Client: How does a binder fit a surface where greasy side chains lie among charged and hydrogen-bonding ones? My target is a MarR family transcriptional regulator from Actinomycetota, and the design is a 70-residue minibinder.

Target: MADHSSTALLDHLGRLSRSRAEAALAPLGMRSRHLVALTLLREHGPGTQQALAASLSIDRTNLVGLLNELEAGGHVTRHRSPEDRRRHIVALTPAGEQVLQDAEQRVADAEEELLQRLSAEERETLYALLARATNGHAIDCVGEAGLRDPQPQLDAAP

Starting design: ESLEDLLAAYRFLKSLDRRGQATDFEFYYLLRFERALSDSGDPEIQRRYDAFKAGFAKEAPLYEFERKYR

Here is the predicted structure of the unmutated complex.
């Protein structure tokens, strides 16, 4: 029982991790999709609504709703593109940068609490084991060394 | 965190992203890993980061906005 519950513990820890991260964002009035959108804008600069929708893998209607929420919070602005007046350029505001930094800190703190019972050495070992275990399940072109083998493929991934 | 571990995590998360299977937090961590990989100084990782940026930029003609509105 104990030695064969690793998969169940991983499943539970993954759900707990996501739940704790969402709870960490809630006081900022943010959800995970807001976090991703602001992160994209900080890392890649201003972009069209079309480019942002593509990056988020969501349709235009859902993106417009997301951007309306972010703009209402003062976190982004939208301007018409000078090249194509049908396109809007979305950019992060200074307030958006600040709330993103706060959100990142909150998410990082939640992660630290999740793993606080492990020593630094144990966390490194855990990371290395998880990295090895996931290597070879990632993508077809990454089927390198860690996959010399084979086990049957898990249904959750290609 | 070693560079090899970051690369493994990046490949995994990128594969989920390409298939539209990444959760928002997985995508968030992908973006964070890309920043860490960019800071590594490794030419192979830098090449992959540059390719990702180029793909994103093709859908956003940002140069005029940055000059006129920033």
């Amino acid at each position: 029982m104990a030695d064969h519950s690793s998969t169940a513990l991983l499943d539970h820890l993954g759900r707990l991790s996501r739940s704790r991260a969402e709870a960490a964002l809630a006081p900022l009035g943010m959800r995970s999709r807001h976090l991703v959108a602001l992160t994209l804008l900080r890392e890649h600069g201003p972009g069209t609504q079309q480019a942002l929708a593509a990056s988020l893998s969501i349709d235009r209607t859902n993106l417009v709703g997301l951007l309306n929420e972010l703009e209402a919070g003062g976190h982004v602005t939208r301007h018409r593109s000078p090249e194509d007046r049908r396109r809007h350029i979305v950019a992060l505001t200074p307030a958006g940068e600040q709330v993103l930094q706060d959100a990142e800190q909150r998410v990082a703190d939640a992660e630290e609490e999740l793993l606080q019972r492990l020593s630094a050495e144990e966390r490194e070992t855990l990371y290395a084991l998880l990295a090895r275990a996931t290597n070879g399940h990632a993508i077809d072109c990454v089927g390198e060394a860690g996959l010399r083998d084979p086990q049957p493929q898990l249904d959750a991934a290609p | 965190e070693s560079l090899e571990d970051l690369l493994a995590a990046y490949r995994f998360l990128k594969s989920l992203d390409r298939r539209g299977q990444a959760t928002d937090f997985e995508f968030y961590y992908l973006l964070r890993f890309e920043r860490a990989l960019s800071d590594s100084g490794d030419p192979e990782i830098q090449r992959r980061y540059d390719a990702f940026k180029a793909g994103f930029a093709k859908e956003a003609p940002l140069y005029e906005f940055e000059r006129k509105y920033r």

Consultant: It has to cover the nonpolar patches while leaving polar groups with partners or water. The starting design, our initial running best, lays its second helix against the target's helices, with further contacts from its first and third. All structures and binding outcomes here are computed predictions, not measurements.

Client: A quick check on the first trial, K68Y: predicted gain, loss, or wash?

Consultant: A wash. The lysine, in a binder loop, has no stable partner. Tyrosine reaches target His44, and the shifted binder also meets target Tyr127 and Thr134, but the added contacts bring no clear benefit.

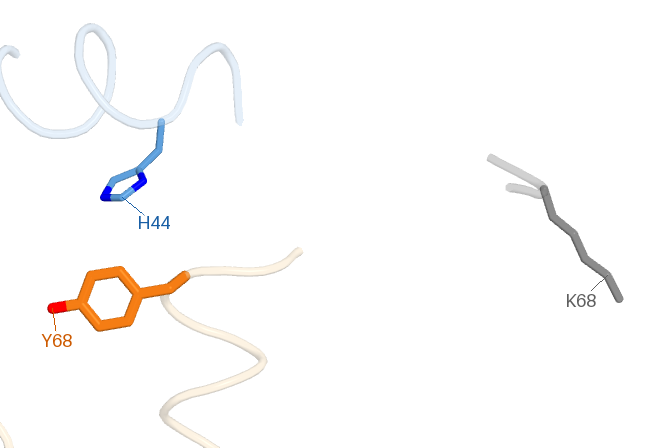
K68Y beside target His44, with the old side chain gray, the new one orange and target residues blue. Throughout, dashed lines are the polar contacts of just the one model drawn; the text goes by what most predictions agree on, which may be fewer bonds.

Client: Does P61I improve predicted binding?

Consultant: No, it's roughly neutral. This third-helix proline only grazes target Thr48, and isoleucine finds no lasting contact.

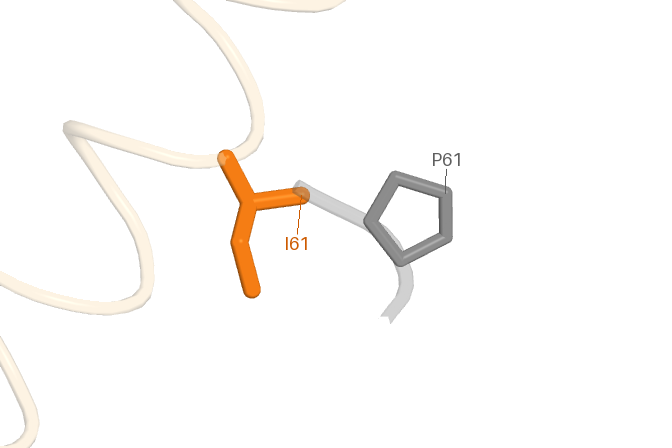
P61I, with no target residue near enough to draw.

Client: In the model, does A9E/F25V tighten or loosen the complex?

Consultant: It loosens it, leaving no reliable pose. Binder Ala9, in the first helix, only brushes target Tyr127, whereas binder Phe25, in the second, nestles among target Arg18, Ala21, Glu22, Leu25, Ser32 and Leu35. Valine probably underfills that pocket, though the trial cannot separate the two replacements.

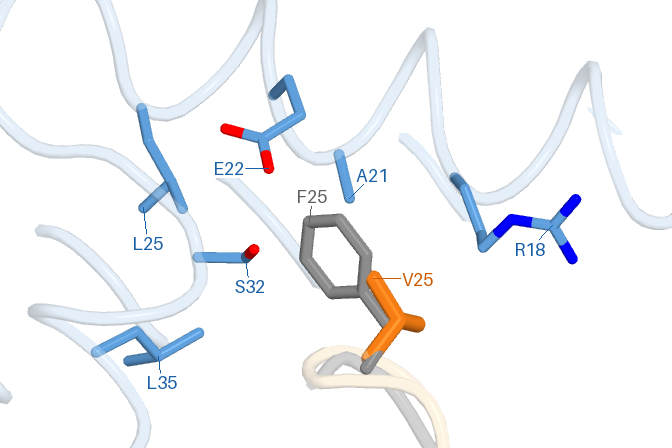
F25V among target Arg18, Ala21, Glu22, Leu25, Ser32 and Leu35.

Client: What does A60E do to the modelled strength of the complex?

Consultant: Nothing notable. The pose moves, but neither side chain at this third-helix position holds on to the target.

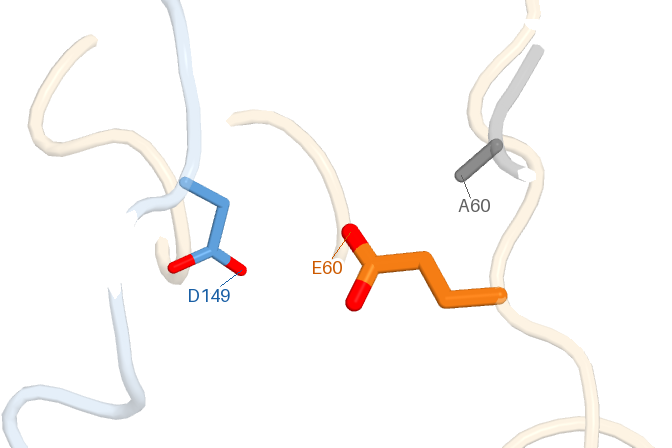
A60E with target Asp149.

Client: What is the expected effect of F56L on binding?

Consultant: Essentially none. The third helix gives up its contact with target His44, and binder Phe27 slips off target Ser55 and Leu56. Those contacts seem to contribute little here.

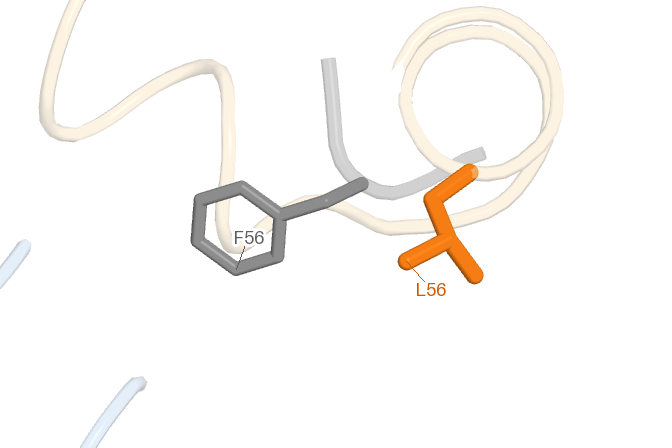
F56L, with the old binder overlaid on the new pose.

Client: Would D24G be predicted to bind better or worse than the running best?

Consultant: Worse. Binder Asp24, in the second helix, hydrogen-bonds to target Ser32 and the Arg33 backbone, forms a salt bridge with that arginine and rests against target Val36. Glycine removes the carboxylate and can destabilize a helix; either might explain why the variant cannot be placed reliably.

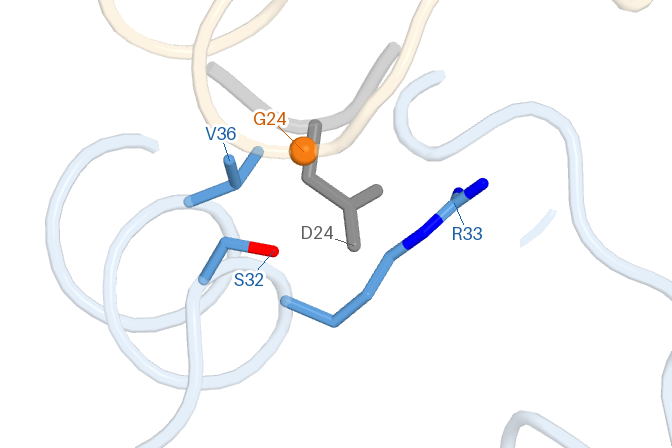
D24G with target Ser32, Arg33 and Val36.

Client: Is Y29I a computed gain, loss, or wash?

Consultant: A loss, with an uncertain pose. Binder Tyr29, in the second helix, only skims target Val107 and Glu111, so its contacts don't readily explain this.

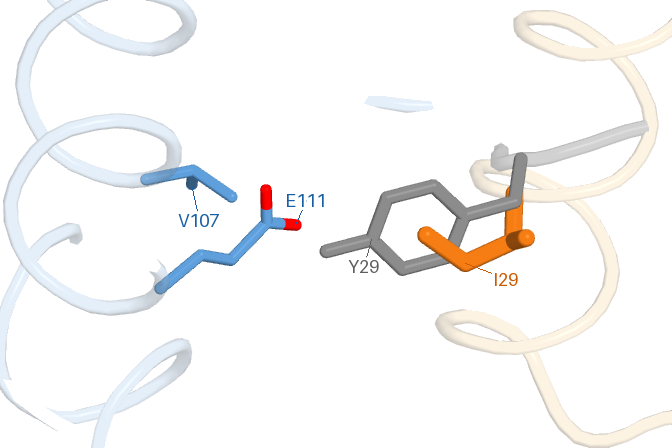
Y29I with target Val107 and Glu111.

Client: Does P61L improve binding in the model?

Consultant: No, it's about neutral. Like isoleucine, leucine loses the faint touch on target Thr48 and gains no steady partner. Binder Phe12 also leaves target Ala138, at no evident cost.

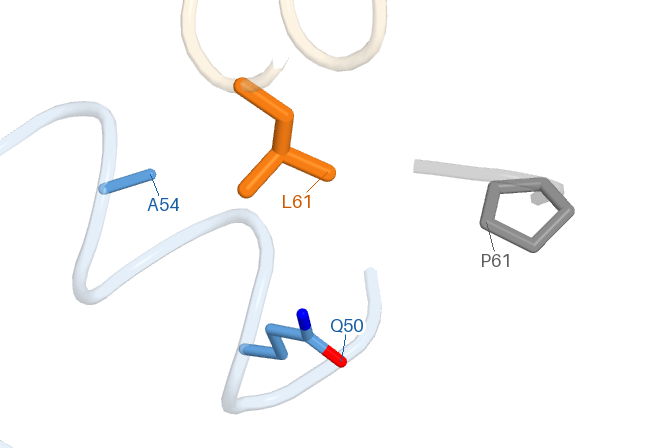
P61L with target Gln50 and Ala54.

Client: Does E1V/D24G tighten or loosen the modelled complex?

Consultant: It loosens it, and no dependable pose emerges. Glu1, at the binder's tip, has no regular partner. D24G is unfavorable alone, so losing its bonds to target Ser32 and Arg33 is probably explanation enough.

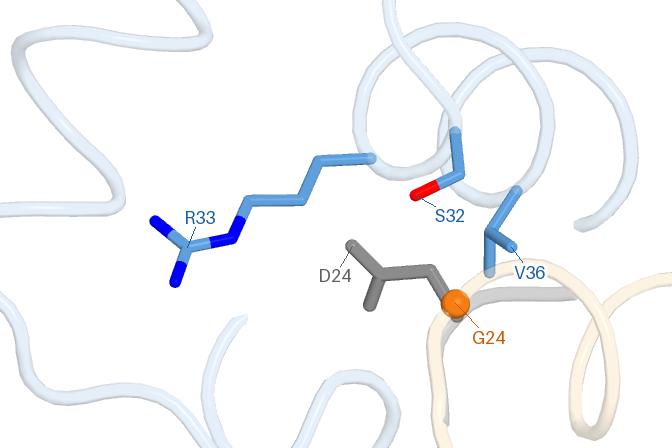
D24G, from E1V/D24G, with target Ser32, Arg33 and Val36.

Client: What does E59P do to predicted binding strength?

Consultant: Little. Neither residue engages the target steadily. Proline often disrupts helices, yet this spot in the third appears to tolerate it, with a shift in pose.

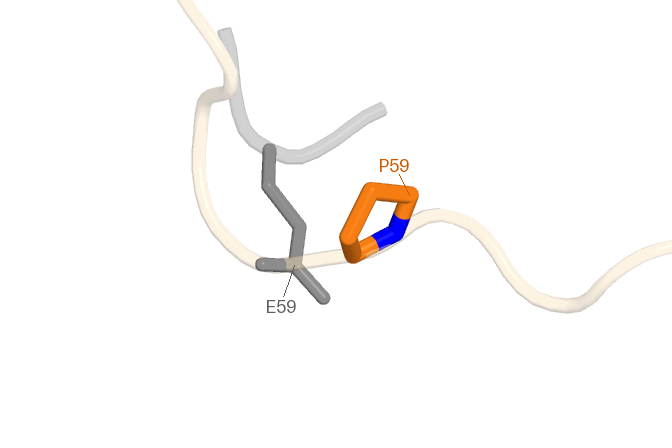
E59P, with no target residue within drawing range.

Client: For my report, what effect is expected from Y28W/E64A?

Consultant: No appreciable one. Binder Tyr28, in the second helix, lies against target Leu35, Thr39 and Glu104. Tryptophan trades Glu104 for target Val107 and hydrogen-bonds to Thr39. In the third helix, alanine removes a negative charge near target Glu83. Binder Phe27 meanwhile loses target Leu56, so gains and losses may cancel.

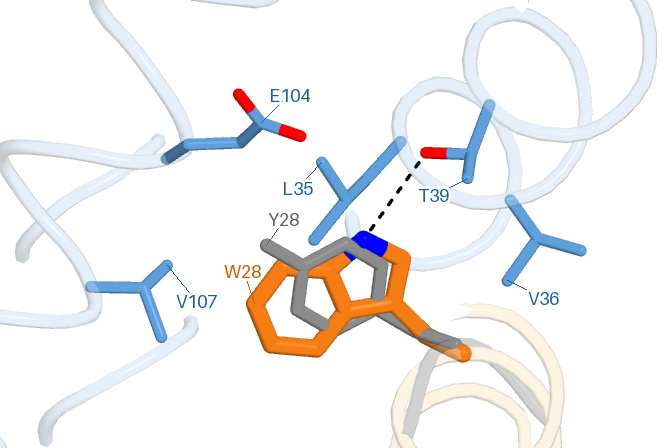
Y28W with target Leu35, Val36, Thr39, Glu104 and Val107.

Client: Would Y29Q bind better or worse than the running best?

Consultant: Worse, by prediction, and its placement is unclear. Neither polar glutamine nor nonpolar isoleucine substitutes for binder Tyr29. Since it scarcely reaches target Val107 and Glu111, its ring may instead support the binder's own fold.

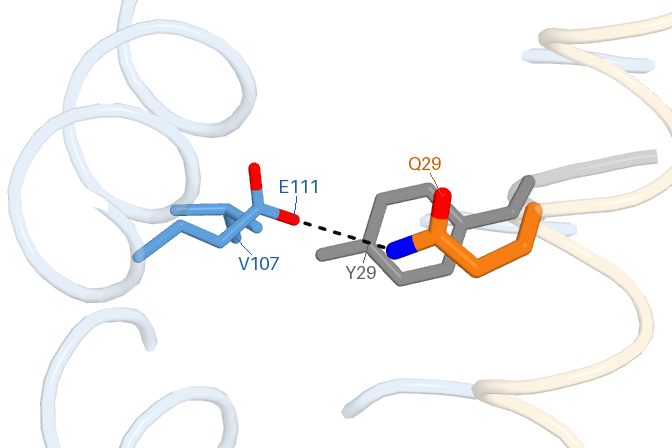
Y29Q with target Val107 and Glu111.

Client: And F27K: predicted gain, loss, or wash?

Consultant: A large gain, and it replaces the starting design as the running best. Binder Phe27, in the second helix, leans on target Val36, Leu40, Ser55 and Leu56. Lysine keeps Val36 and Leu56, and hydrogen-bonds to target Ser57 and the Ser55 backbone. Its hydrocarbon stem and amine tip plausibly suit a greasy patch with a polar rim. As the pose adjusts, binder Phe12 meets target Thr134, while binder Asp24 loses its bond to the backbone of target Arg33.

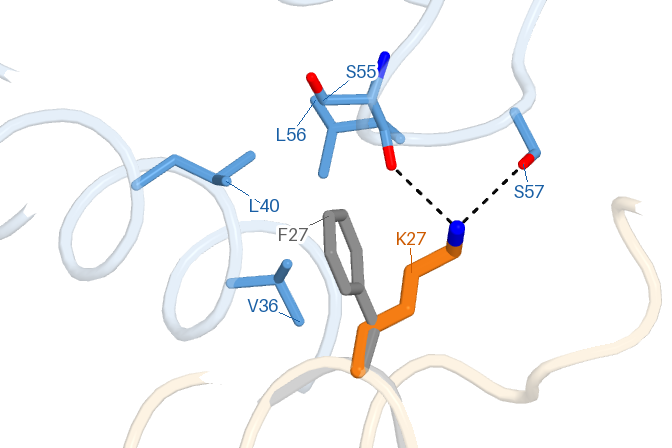
F27K with target Val36, Leu40, Ser55, Leu56 and Ser57.

Client: Does adding L31F improve predicted binding?

Consultant: No, it worsens it, so binder Leu31 stays. This second-helix leucine sits against target Thr39 and Leu40. Phenylalanine keeps both and adds target Val36, but the binder moves, perhaps because the ring is too bulky.

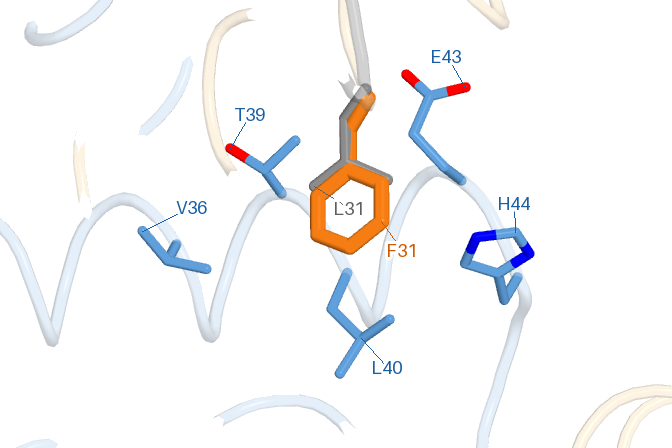
L31F with target Val36, Thr39, Leu40, Glu43 and His44.

Client: Does F52L tighten or loosen the computed complex?

Consultant: It tightens it, and joins F27K in the running best. Binder Phe52, in the third helix, hardly reaches target Gly143, and leucine has no stable target contact. The benefit may be indirect: the binder resettles, bringing its Asp5 against target Tyr127.

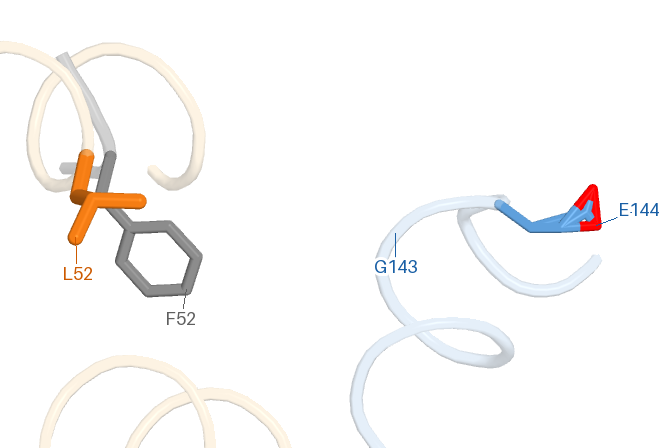
F52L with target Gly143 and Glu144.

Client: What does F25R/Y28F do to the complex's modelled strength?

Consultant: It weakens it greatly, leaving no trustworthy pose. Arginine brings charge to binder Phe25's pocket, lined partly by target Ala21, Leu25 and Leu35. Y28F removes a hydroxyl from the ring beside target Thr39 and Glu104. Burying a charge could be costly, but neither replacement is tested alone.

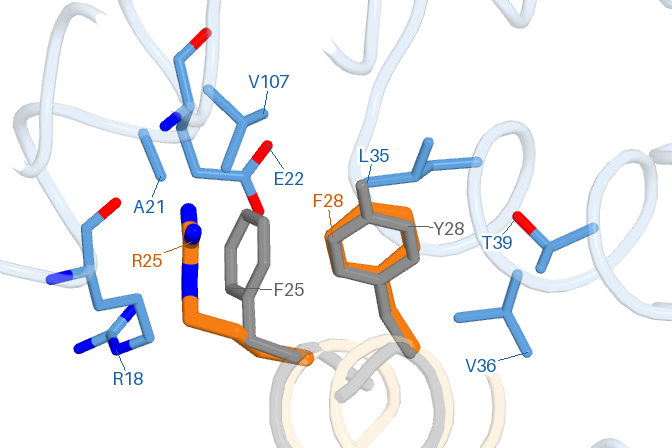
F25R/Y28F overlaid on the earlier pose, with target Arg18, Ala21, Glu22, Leu35, Val36, Thr39 and Val107.

Client: What is the expected effect of R18V/E59V?

Consultant: Enhanced binding is expected, and both are carried forward. Binder Arg18, in the first helix, has no steady partner, and binder Glu59, in the third, just brushes target Val142. The valines settle against target Ile139 and Cys141 respectively, suggesting that this loop welcomes small nonpolar groups. Binder Arg11 also gains a hydrogen bond to target Asn135 and contact with Ala138, and binder Asp5 reaches target Ala128. The credit belongs to the pair.

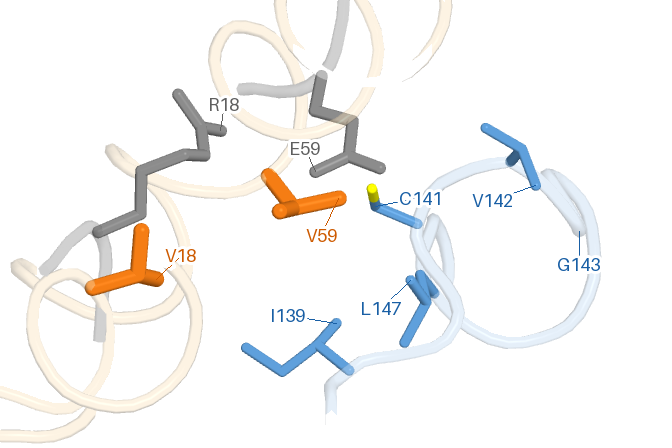
R18V/E59V with target Ile139, Cys141, Val142, Gly143 and Leu147.

Client: Would A8S/R35F bind better or worse than the running best?

Consultant: Far worse in the prediction, with no convincing pose. Binder Ala8, in the first helix, lightly touches target Ala131 and Asn135. Binder Arg35, in the second, forms a salt bridge with target Glu43 that phenylalanine cannot make. That loss is a plausible cause, though serine may contribute.

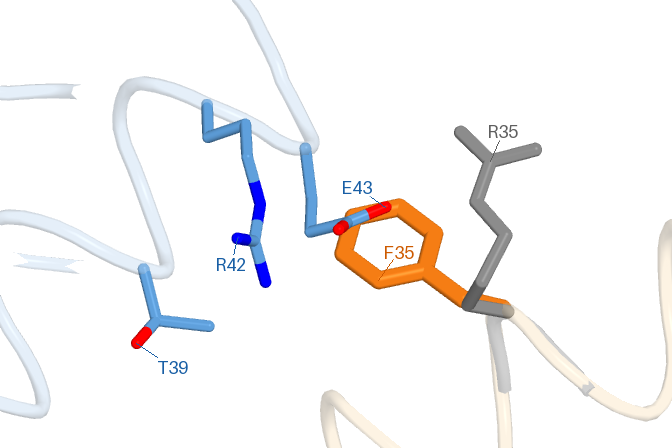
R35F overlaid on the earlier pose, with target Thr39, Arg42 and Glu43.

Client: Which design comes out best overall?

Consultant: R18V/F27K/F52L/E59V, which is predicted to bind far better than the start and has a confidently modelled interface.

Final design: ESLEDLLAAYRFLKSLDVRGQATDFEKYYLLRFERALSDSGDPEIQRRYDALKAGFAKVAPLYEFERKYR

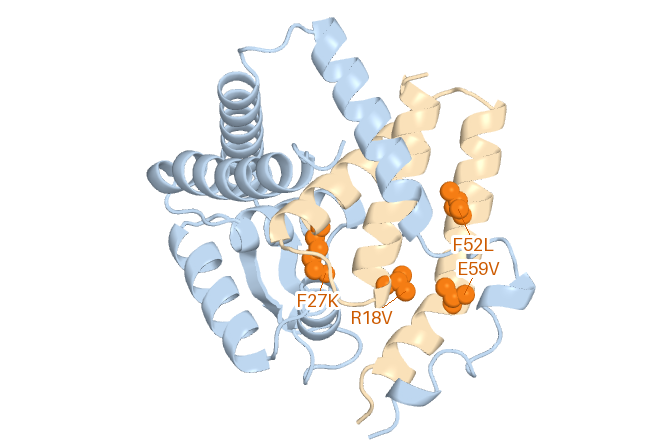
The final complex, with the target pale blue, the binder pale orange and the R18V/F27K/F52L/E59V side chains as orange spheres.

Client: So what does this target want from a binder?

Consultant: The predictions favor a second helix that combines nonpolar packing with well-placed charges. Binder Asp24 pairs with target Ser32 and Arg33, and binder Lys27 reaches across target Val36 and Leu56 to bond with Ser55 and Ser57. The binder's aromatic Phe25 and Tyr28 cover the surface around target Leu35, its Leu31 fits against target Thr39 and Leu40, and its Arg32 and Arg35 pair with target Glu104 and Glu43. On the flanking helices, the predictions favor binder Val18 and Val59 together against target Ile139 and Cys141, and leucine over phenylalanine at binder position 52.

They disfavor glycine at binder position 24, isoleucine or glutamine in place of Tyr29, and a bulky ring at 31. Replacing binder Phe25 or Arg35 also looks risky, though that evidence comes only from paired replacements.